Antibody Fv variants against Proline rich 5

The target was Proline rich 5: RQLLKTELGSFFTEYLQNQLLTKGMVILRDKIRFYEGQKLLDSLAETWDFFFSDVLPTLQAIFYPVQGKEPSVRQLALLHFRNTITLSVKLEDALARAHARVPPAIVQMLLVLQ

The starting Fv, its heavy (H:) and light (L:) chains each numbered sequentially, was: VH: QVQLQESGPGLVKPSETLSLTCTVSGFSVRRSSWHWVRQAPGKGLEWLGVINILGKATYNTPFTSRLTISVDTSKNQFSLKLSSVTAADTAVYYCARLGYDDSSHWGQGTLVTVSS VL: EIVLTQSPDFQSVTPKEKVTITCRASQSVGDDLHWYQQKPDQSPKLLIKHDSTLESGIPSRFSGSGSGTDFTLTINSLEAEDAATYYCQQGSGSSITFGQGTKLEIK

This is the structural model for those sequences.
């Protein structure tokens, strides 16, 4: 039936999105997860720029949005980035340094992620 | 191109709260950490505290009970409040951006006198 | 708290001579030691950042050296416009400390 096929296709699509996002975010995290201080800020900025300018648009092109369906691939990707990368690094310690240089990408990331 | 300008009353009575505002031009206040520094007449520079881009403030130890630093993003300003002032708090007060782009930017300073 | 102690507190100097100002930290600050110049009725002006890097627009007669706990600001050929008070400043960690200042005057 058309309803059952639609529900199974949506479930399978969400499963693939979450698997791709989980593996992708772990790869990005592992490149930077031991950095601290200014090096963390600079490396996280580069990682965010790559994610936001390249990865995110590519995911949106691959996973055409279903009208009215939430969460979108954009929303899922942003949640995965925040939970797997942003919250797992020592960002607050790096920002607390008196002479921290905060890249514009970090400010953008914080605004987009909340 | 960033400019900082202090504003507030030049005279404050003892036991009252000293309140100053720093207006930031040419740069968004939410994109950096912001500092307050003061200088008593004929004395050296004294760091008061900083507020970071997460809105968390760190204060110099002698001031932790009296000092509040806050940010108003809608006005592009950050502020200082120092409670229970005495004559010892008479100083020129500076706002500053330190550590962004590996340089420093200071306001012109404003003299605040604590006198009855 | 990290205490910065400058030496000397005051120095009267002849133009064209070499001037040396020292800053001693109570514990290591790595290379997070910076030097400021302040003229009367002016805001502090950054001269040297990260112990030895000259700030853009600062004359090359200014130089910084040292590491850890002992730092030196040098003015190789003093000019009349260099009469000012000089401060060292540390920023290693979440708080900032200034030295007590060194006042230079021209003879």
């Amino acid at each position: 039936r058309q309803l059952l096929k639609t529900e199974l296709g949506s479930f399978f699509t969400e499963y693939l999105q979450n698997q791709l996002l989980t593996k992708g975010m772990v790869i990005l995290r592992d490149k930077i997860r031991f950095y601290e201080g200014q090096k963390l800020l600079d490396s996280l900025a580069e990682t965010w720029d790559f994610f936001f300018s390249d990865v995110l648009p590519t995911l949106q092109a691959i996973f055409y949005p279903v009208q009215g369906k939430e969460p979108s691939v954009r929303q899922l990707a942003l949640l995965h980035f925040r939970n797997t990368i942003t919250l797992s690094v020592k960002l607050e310690d790096a920002l607390a340094r008196a002479h921290a240089r905060v890249p514009p990408a970090i400010v953008q990331m914080l605004l987009v992620l909340q | 191109q960033v400019q900082l300008q202090e504003s507030g009353p030049g005279l404050v009575k003892p036991s009252e709260t000293l309140s100053l505002t720093c207006t930031v031009s040419g740069f968004s206040v939410r994109r950096s950490s912001w500092h307050w520094v003061r200088q008593a007449p004929g004395k050296g520079l004294e760091w008061l505290g900083v507020i970071n881009i997460l809105g968390k403030a760190t204060y110099n130890t002698p001031f932790t009970s009296r000092l509040t630093i806050s940010v108003d993003t809608s006005k592009n300003q950050f502020s200082l409040k120092l409670s229970s002032v005495t004559a010892a708090d008479t100083a020129v007060y500076y706002c500053a951006r330190l550590g962004y782009d590996d340089s420093s930017h200071w306001g012109q300073g404003t003299l605040v006198t604590v006198s009855s | 708290e990290i205490v910065l102690t400058q030496s000397p507190d005051f120095q009267s100097v002849t133009p064209k001579e070499k001037v040396t100002i020292t800053c001693r930290a109570s514990q290591s600050v790595g290379d997070d030691l910076h030097w400021y110049q302040q003229k009367p009725d002016q805001s502090p002006k950054l001269l040297i950042k990260h112990d030895s890097t000259l700030e853009s627009g600062i004359p090359s007669r200014f130089s910084g050296s040292g590491s850890g706990t002992d730092f030196t600001l040098t003015i190789n050929s003093l000019e009349a416009e260099d009469a000012a008070t000089y401060y060292c400043q540390q920023g290693s960690g979440s708080s900032i400390t200034f030295g007590q200042g060194t006042k230079l005057e021209i003879k």

All structures and outcomes here were predicted by computation, not measured.

The first mutant carried H:S33P in CDR-H1, where H:Ser33 had no steady contact with the target. Predicted affinity increased, and this became the current lead. The proline lightly touched target Ala98, Ala100 and Val102, so its compact nonpolar ring probably suited these small hydrophobic neighbours and may also have stiffened the loop.

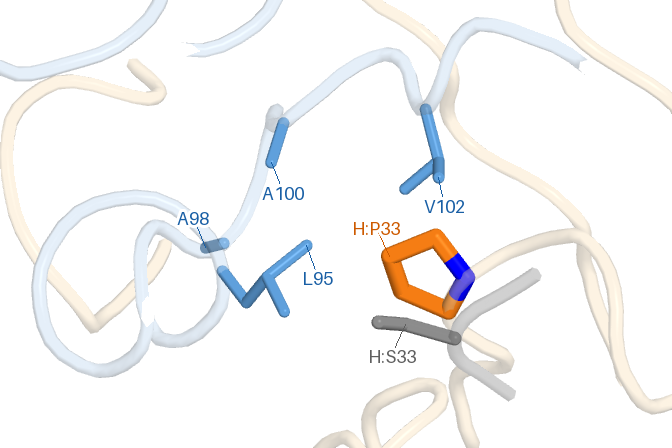
H:S33P with target Leu95, Ala98, Ala100 and Val102, showing the old side chain in gray, the new one in orange and target residues in blue. Throughout, dashed lines are the polar contacts of just the one model drawn; the text goes by what most predictions agree on, which may be fewer bonds.

H:G99H replaced a CDR-H3 glycine that grazed target His99. The modelled interface deteriorated. The new histidine found no steady partner, although L:Asp32 gained a hydrogen bond to target His99. The ring may have been too bulky to settle against the target.

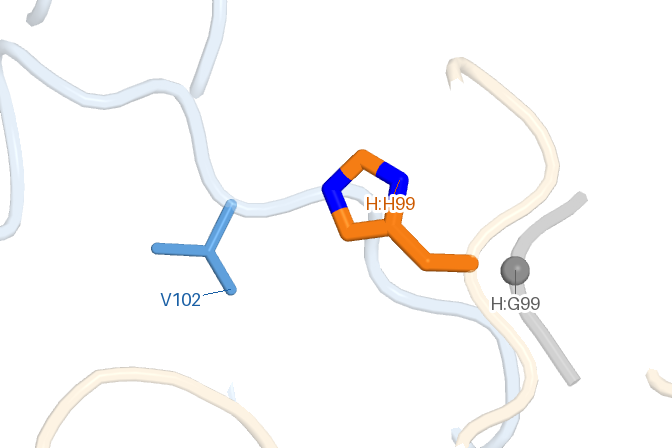
H:G99H with target Val102.

Further along CDR-H3, H:S103P changed a serine with no lasting target contact. The substitution was predicted to diminish binding. Proline made no steady contact either, and L:Asp32 again gained a hydrogen bond to target His99. The contacts did not explain the loss.

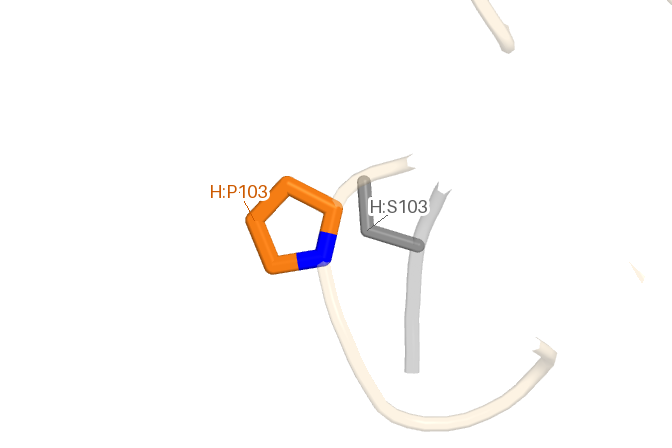
H:S103P, with the previous binder laid onto the new pose and no target residue near enough to draw.

In CDR-L3, L:G93P replaced a glycine whose backbone hydrogen-bonded to that of target Ala98. Predicted affinity decreased sharply, and the Fv could not be placed with confidence. Proline lacks a backbone NH and cannot adopt many glycine conformations, either of which could have disrupted the pairing.

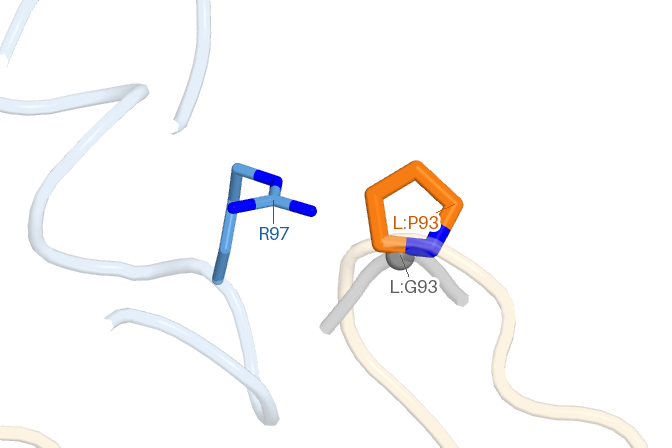
L:G93P with target Arg97.

L:G91Y, in the same loop, altered a glycine in slight contact with target His99. This mutant was predicted to bind less well. The tyrosine still only brushed that histidine, and the pose shifted. CDR-H3 gained contacts with target Val102 and Pro104, but H:His35 lost its hold on target Ala98 and L:Gln89 its hydrogen bond to target His99. Accommodating the ring probably displaced the Fv.

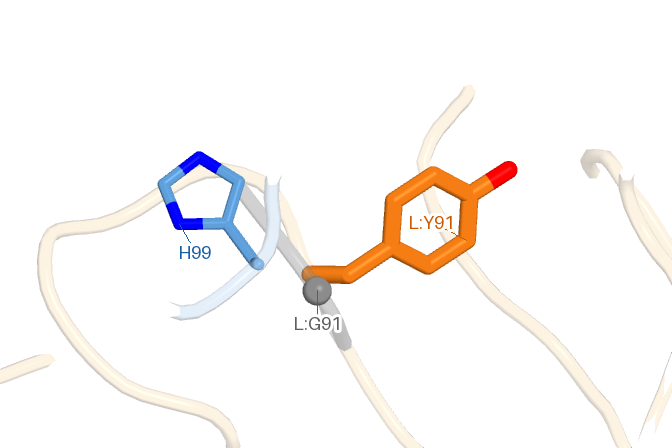
L:G91Y with target His99, the previous binder laid onto the new pose.

H:G99T returned to the CDR-H3 glycine that grazed target His99. It was predicted to boost binding and joined H:S33P in the current lead. Threonine packed against target Arg101, H:Tyr100 formed a backbone hydrogen bond with target His99, and L:Asp32 both packed against and hydrogen-bonded to that histidine. A small branched side chain apparently fitted where histidine had not, and may have steadied the loop.

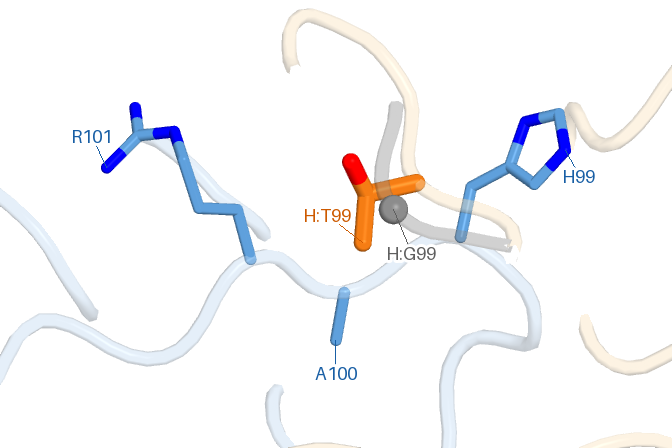
H:G99T with target His99, Ala100 and Arg101.

The next mutant was H:P33L/H:I53V. H:Pro33 had lightly touched target Ala98, Ala100 and Val102, while H:Ile53 in CDR-H2 rested on target Leu95 and Val102. The modelled interface deteriorated severely. Yet the leucine packed against both alanines, the valine kept the isoleucine's partners, and H:Leu54 reached target Leu110. These contacts did not account for the drop, and neither substitution could be blamed alone.

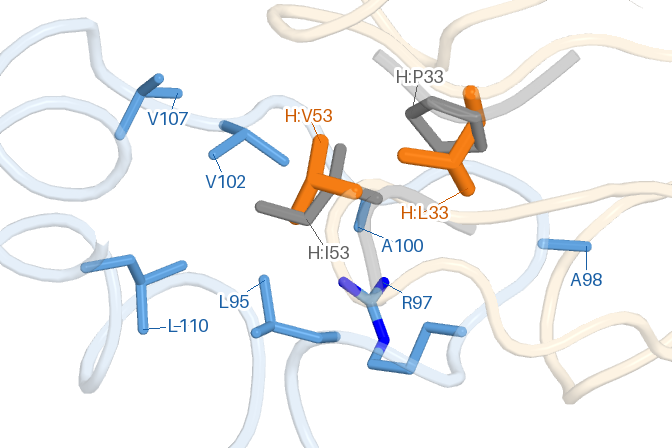
H:P33L/H:I53V with target residues including Leu95, Ala98, Ala100, Val102 and Leu110.

H:N52W exchanged a CDR-H2 asparagine that hydrogen-bonded to the backbone of target Leu95. A large decrease in predicted affinity followed, with no reliable binding geometry. Tryptophan was probably too large to reproduce a short polar contact so close to the target's main chain.

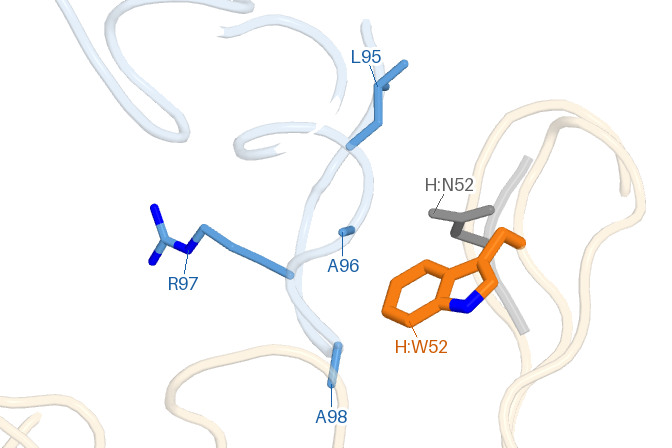
H:N52W with target Leu95, Ala96, Arg97 and Ala98.

In CDR-H1, H:R31F replaced an arginine lying against target Val107. Predicted affinity decreased. Phenylalanine kept that contact, but H:Asn52 lost its hydrogen bond to target Leu95, H:Leu54 left target Glu92, and H:Tyr100 traded its backbone bond with target His99 for packing. The rigid ring may have unsettled neighbouring contacts that the flexible arginine allowed.

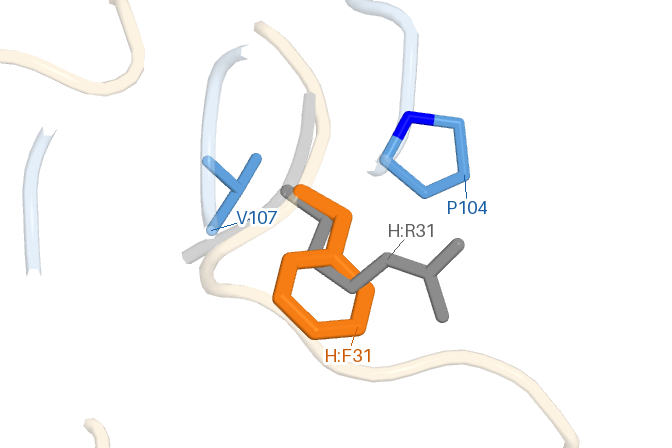
H:R31F with target Pro104 and Val107.

H:P33D/L:Q89Y changed both the proline beside target Ala98, Ala100 and Val102 and the CDR-L3 glutamine hydrogen-bonded to target His99. The pair was predicted to diminish binding greatly, and no dependable complex emerged. A charge among nonpolar residues, a bulky replacement for the glutamine, or both could have been responsible.

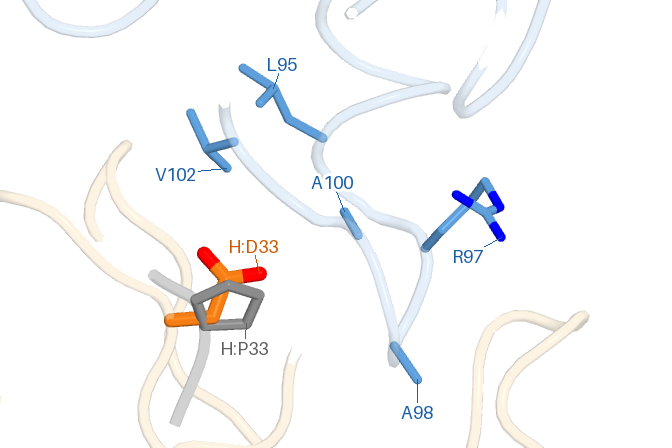
H:P33D with target Leu95, Arg97, Ala98, Ala100 and Val102.

H:P33K altered only that proline, with its light contacts to target Ala98, Ala100 and Val102. Predicted affinity decreased steeply, and the position of the Fv became uncertain. A long, charged lysine probably fitted poorly in a small nonpolar space that had accommodated serine and favored proline.

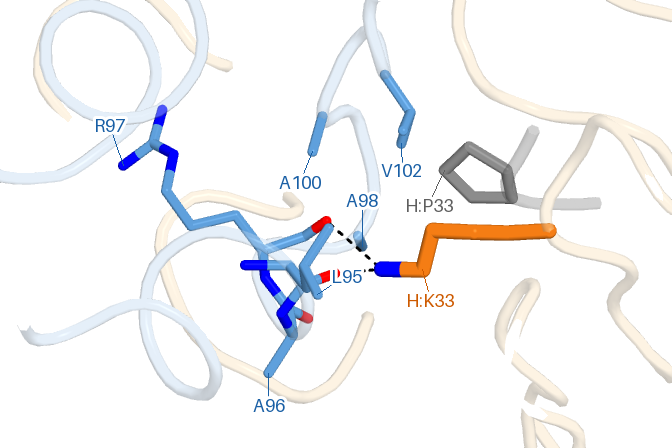
H:P33K with target residues including Ala98, Ala100 and Val102.

In CDR-H3, H:D101Q replaced an aspartate that packed against target Arg101 and formed a salt bridge with it. Predicted affinity was essentially unchanged, and the current lead stayed. Glutamine kept the packing and hydrogen-bonded to the arginine, while H:Asn52 lost its bond to target Leu95, and L:Asp32 and L:His34 stopped packing against target His99. A neutral polar partner seemed able to stand in for the charge.

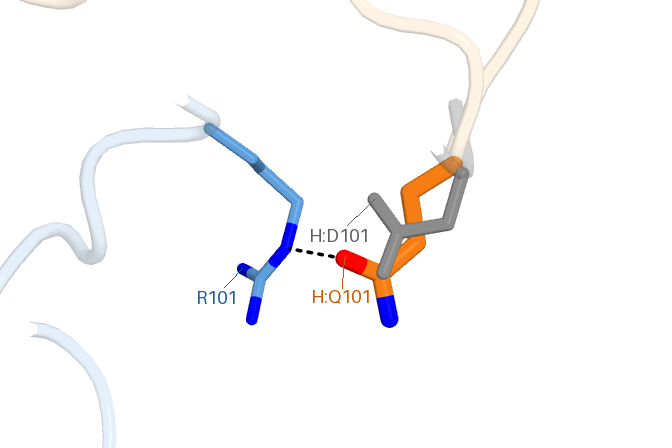
H:D101Q with target Arg101.

H:L98V shortened a CDR-H3 leucine in marginal contact with target Ala98 and His99. The modelled interface deteriorated. Valine packed against target His99, but L:Asp32 ceased to, suggesting that branching near the backbone disturbed how the histidine sat between the two chains.

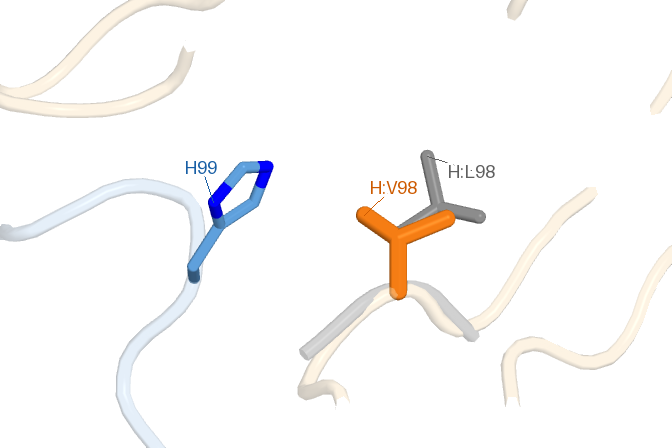
H:L98V with target His99.

H:I53S put serine in place of the CDR-H2 isoleucine resting on target Leu95 and Val102. This was predicted to diminish binding. Serine only skimmed target Val102, and the contacts of H:Arg31, H:Asn52 and H:Leu54 with target Val107, Leu95 and Glu92, respectively, disappeared. New packing of H:Val50 against target Ala98 and H:Tyr100 against target Gln38 did not compensate. The isoleucine's hydrophobic bulk likely anchored this side of the interface.

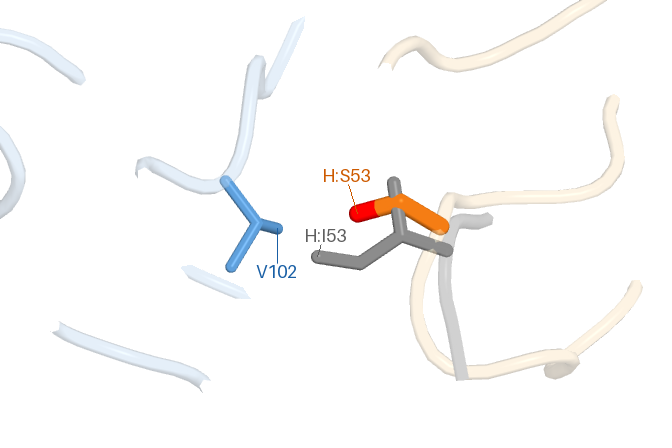
H:I53S with target Val102, the previous binder laid onto the new pose.

L:S95T/L:I96V changed neighbours in CDR-L3, where L:Ser95 brushed target Ala98 and L:Ile96 packed against target Ala98 and His99. The modelled interface improved, and both substitutions entered the current lead. The new residues touched the same partners only lightly, while H:Tyr100 gained packing against target His99 and L:His34 lost it. The target loop may have settled more comfortably, but the contacts gave no clear explanation, and neither substitution was tested alone.

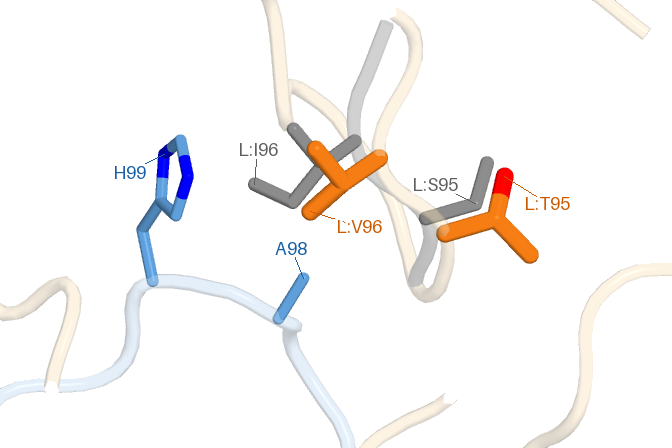
L:S95T/L:I96V with target Ala98 and His99.

H:H35I/H:D102W spanned CDR-H1 and CDR-H3. H:His35 had packed against target Ala98 and hydrogen-bonded to its backbone, and H:Asp102 had just reached target Arg101. Predicted affinity decreased greatly. Isoleucine made no steady contact, while tryptophan lay against target Arg101. H:Arg31 moved from target Val107 to Val102 and Pro104, H:Pro33 packed against target Ala98, and H:Leu54 lost target Glu92. Losing the histidine's hydrogen bond was a plausible cause, though the tryptophan's effect could not be separated from it.

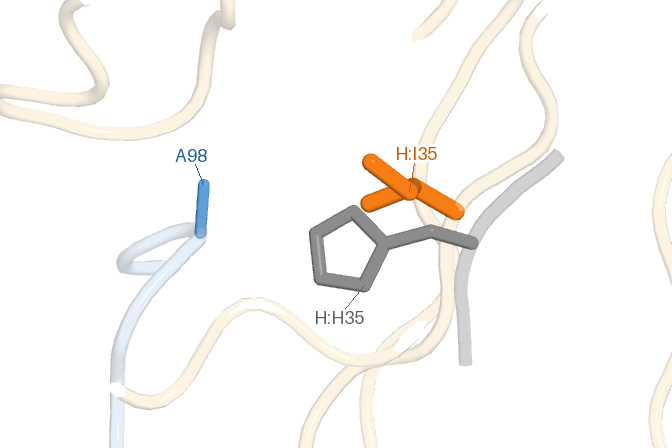
H:H35I with target Ala98.

The best design overall carried H:S33P/H:G99T/L:S95T/L:I96V, had a confidently modelled interface and was predicted to bind far better than the starting Fv: VH: QVQLQESGPGLVKPSETLSLTCTVSGFSVRRSPWHWVRQAPGKGLEWLGVINILGKATYNTPFTSRLTISVDTSKNQFSLKLSSVTAADTAVYYCARLTYDDSSHWGQGTLVTVSS VL: EIVLTQSPDFQSVTPKEKVTITCRASQSVGDDLHWYQQKPDQSPKLLIKHDSTLESGIPSRFSGSGSGTDFTLTINSLEAEDAATYYCQQGSGSTVTFGQGTKLEIK

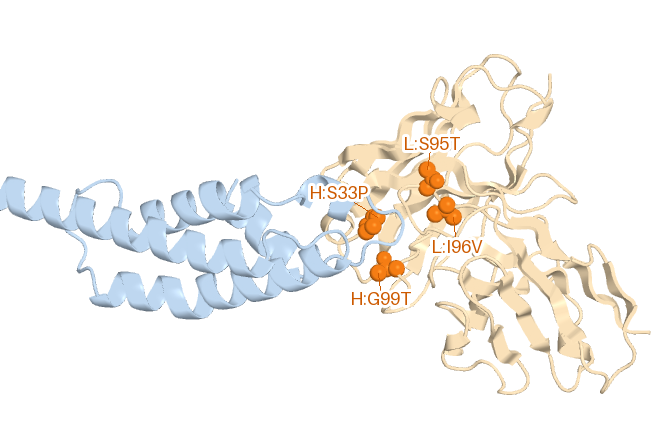
The final complex, with the target in pale blue, the binder in pale orange and side chains that differ from the start as orange spheres.

Taken together, the predictions favored a binder that held the target's Ala98 to Val102 loop with well-placed hydrogen bonds. H:His35 and the backbone of L:Gly93 bonded to the backbone of target Ala98, while L:Asp32 and L:Gln89 bonded to target His99, with H:Tyr100 packed alongside. Target Arg101 was best met by a small threonine at H:99 and a polar partner at H:101, either aspartate or glutamine. Toward the flanking helices, the models favored H:Asn52 on the backbone of target Leu95, hydrophobic H:Ile53 and H:Leu54 against that same leucine, and arginine over phenylalanine at H:31 beside target Val107.

Compact residues fared best close to the target loop: proline at H:33, and threonine with valine, as a pair, at L:95 and L:96. The predictions argued against lysine at H:33, large rings at H:52, H:99 or L:91, proline at L:93 or H:103, and trimming H:Ile53 to serine or H:Leu98 to valine. Extra contacts alone did not ensure better predicted binding, particularly when existing hydrogen bonds were lost in exchange.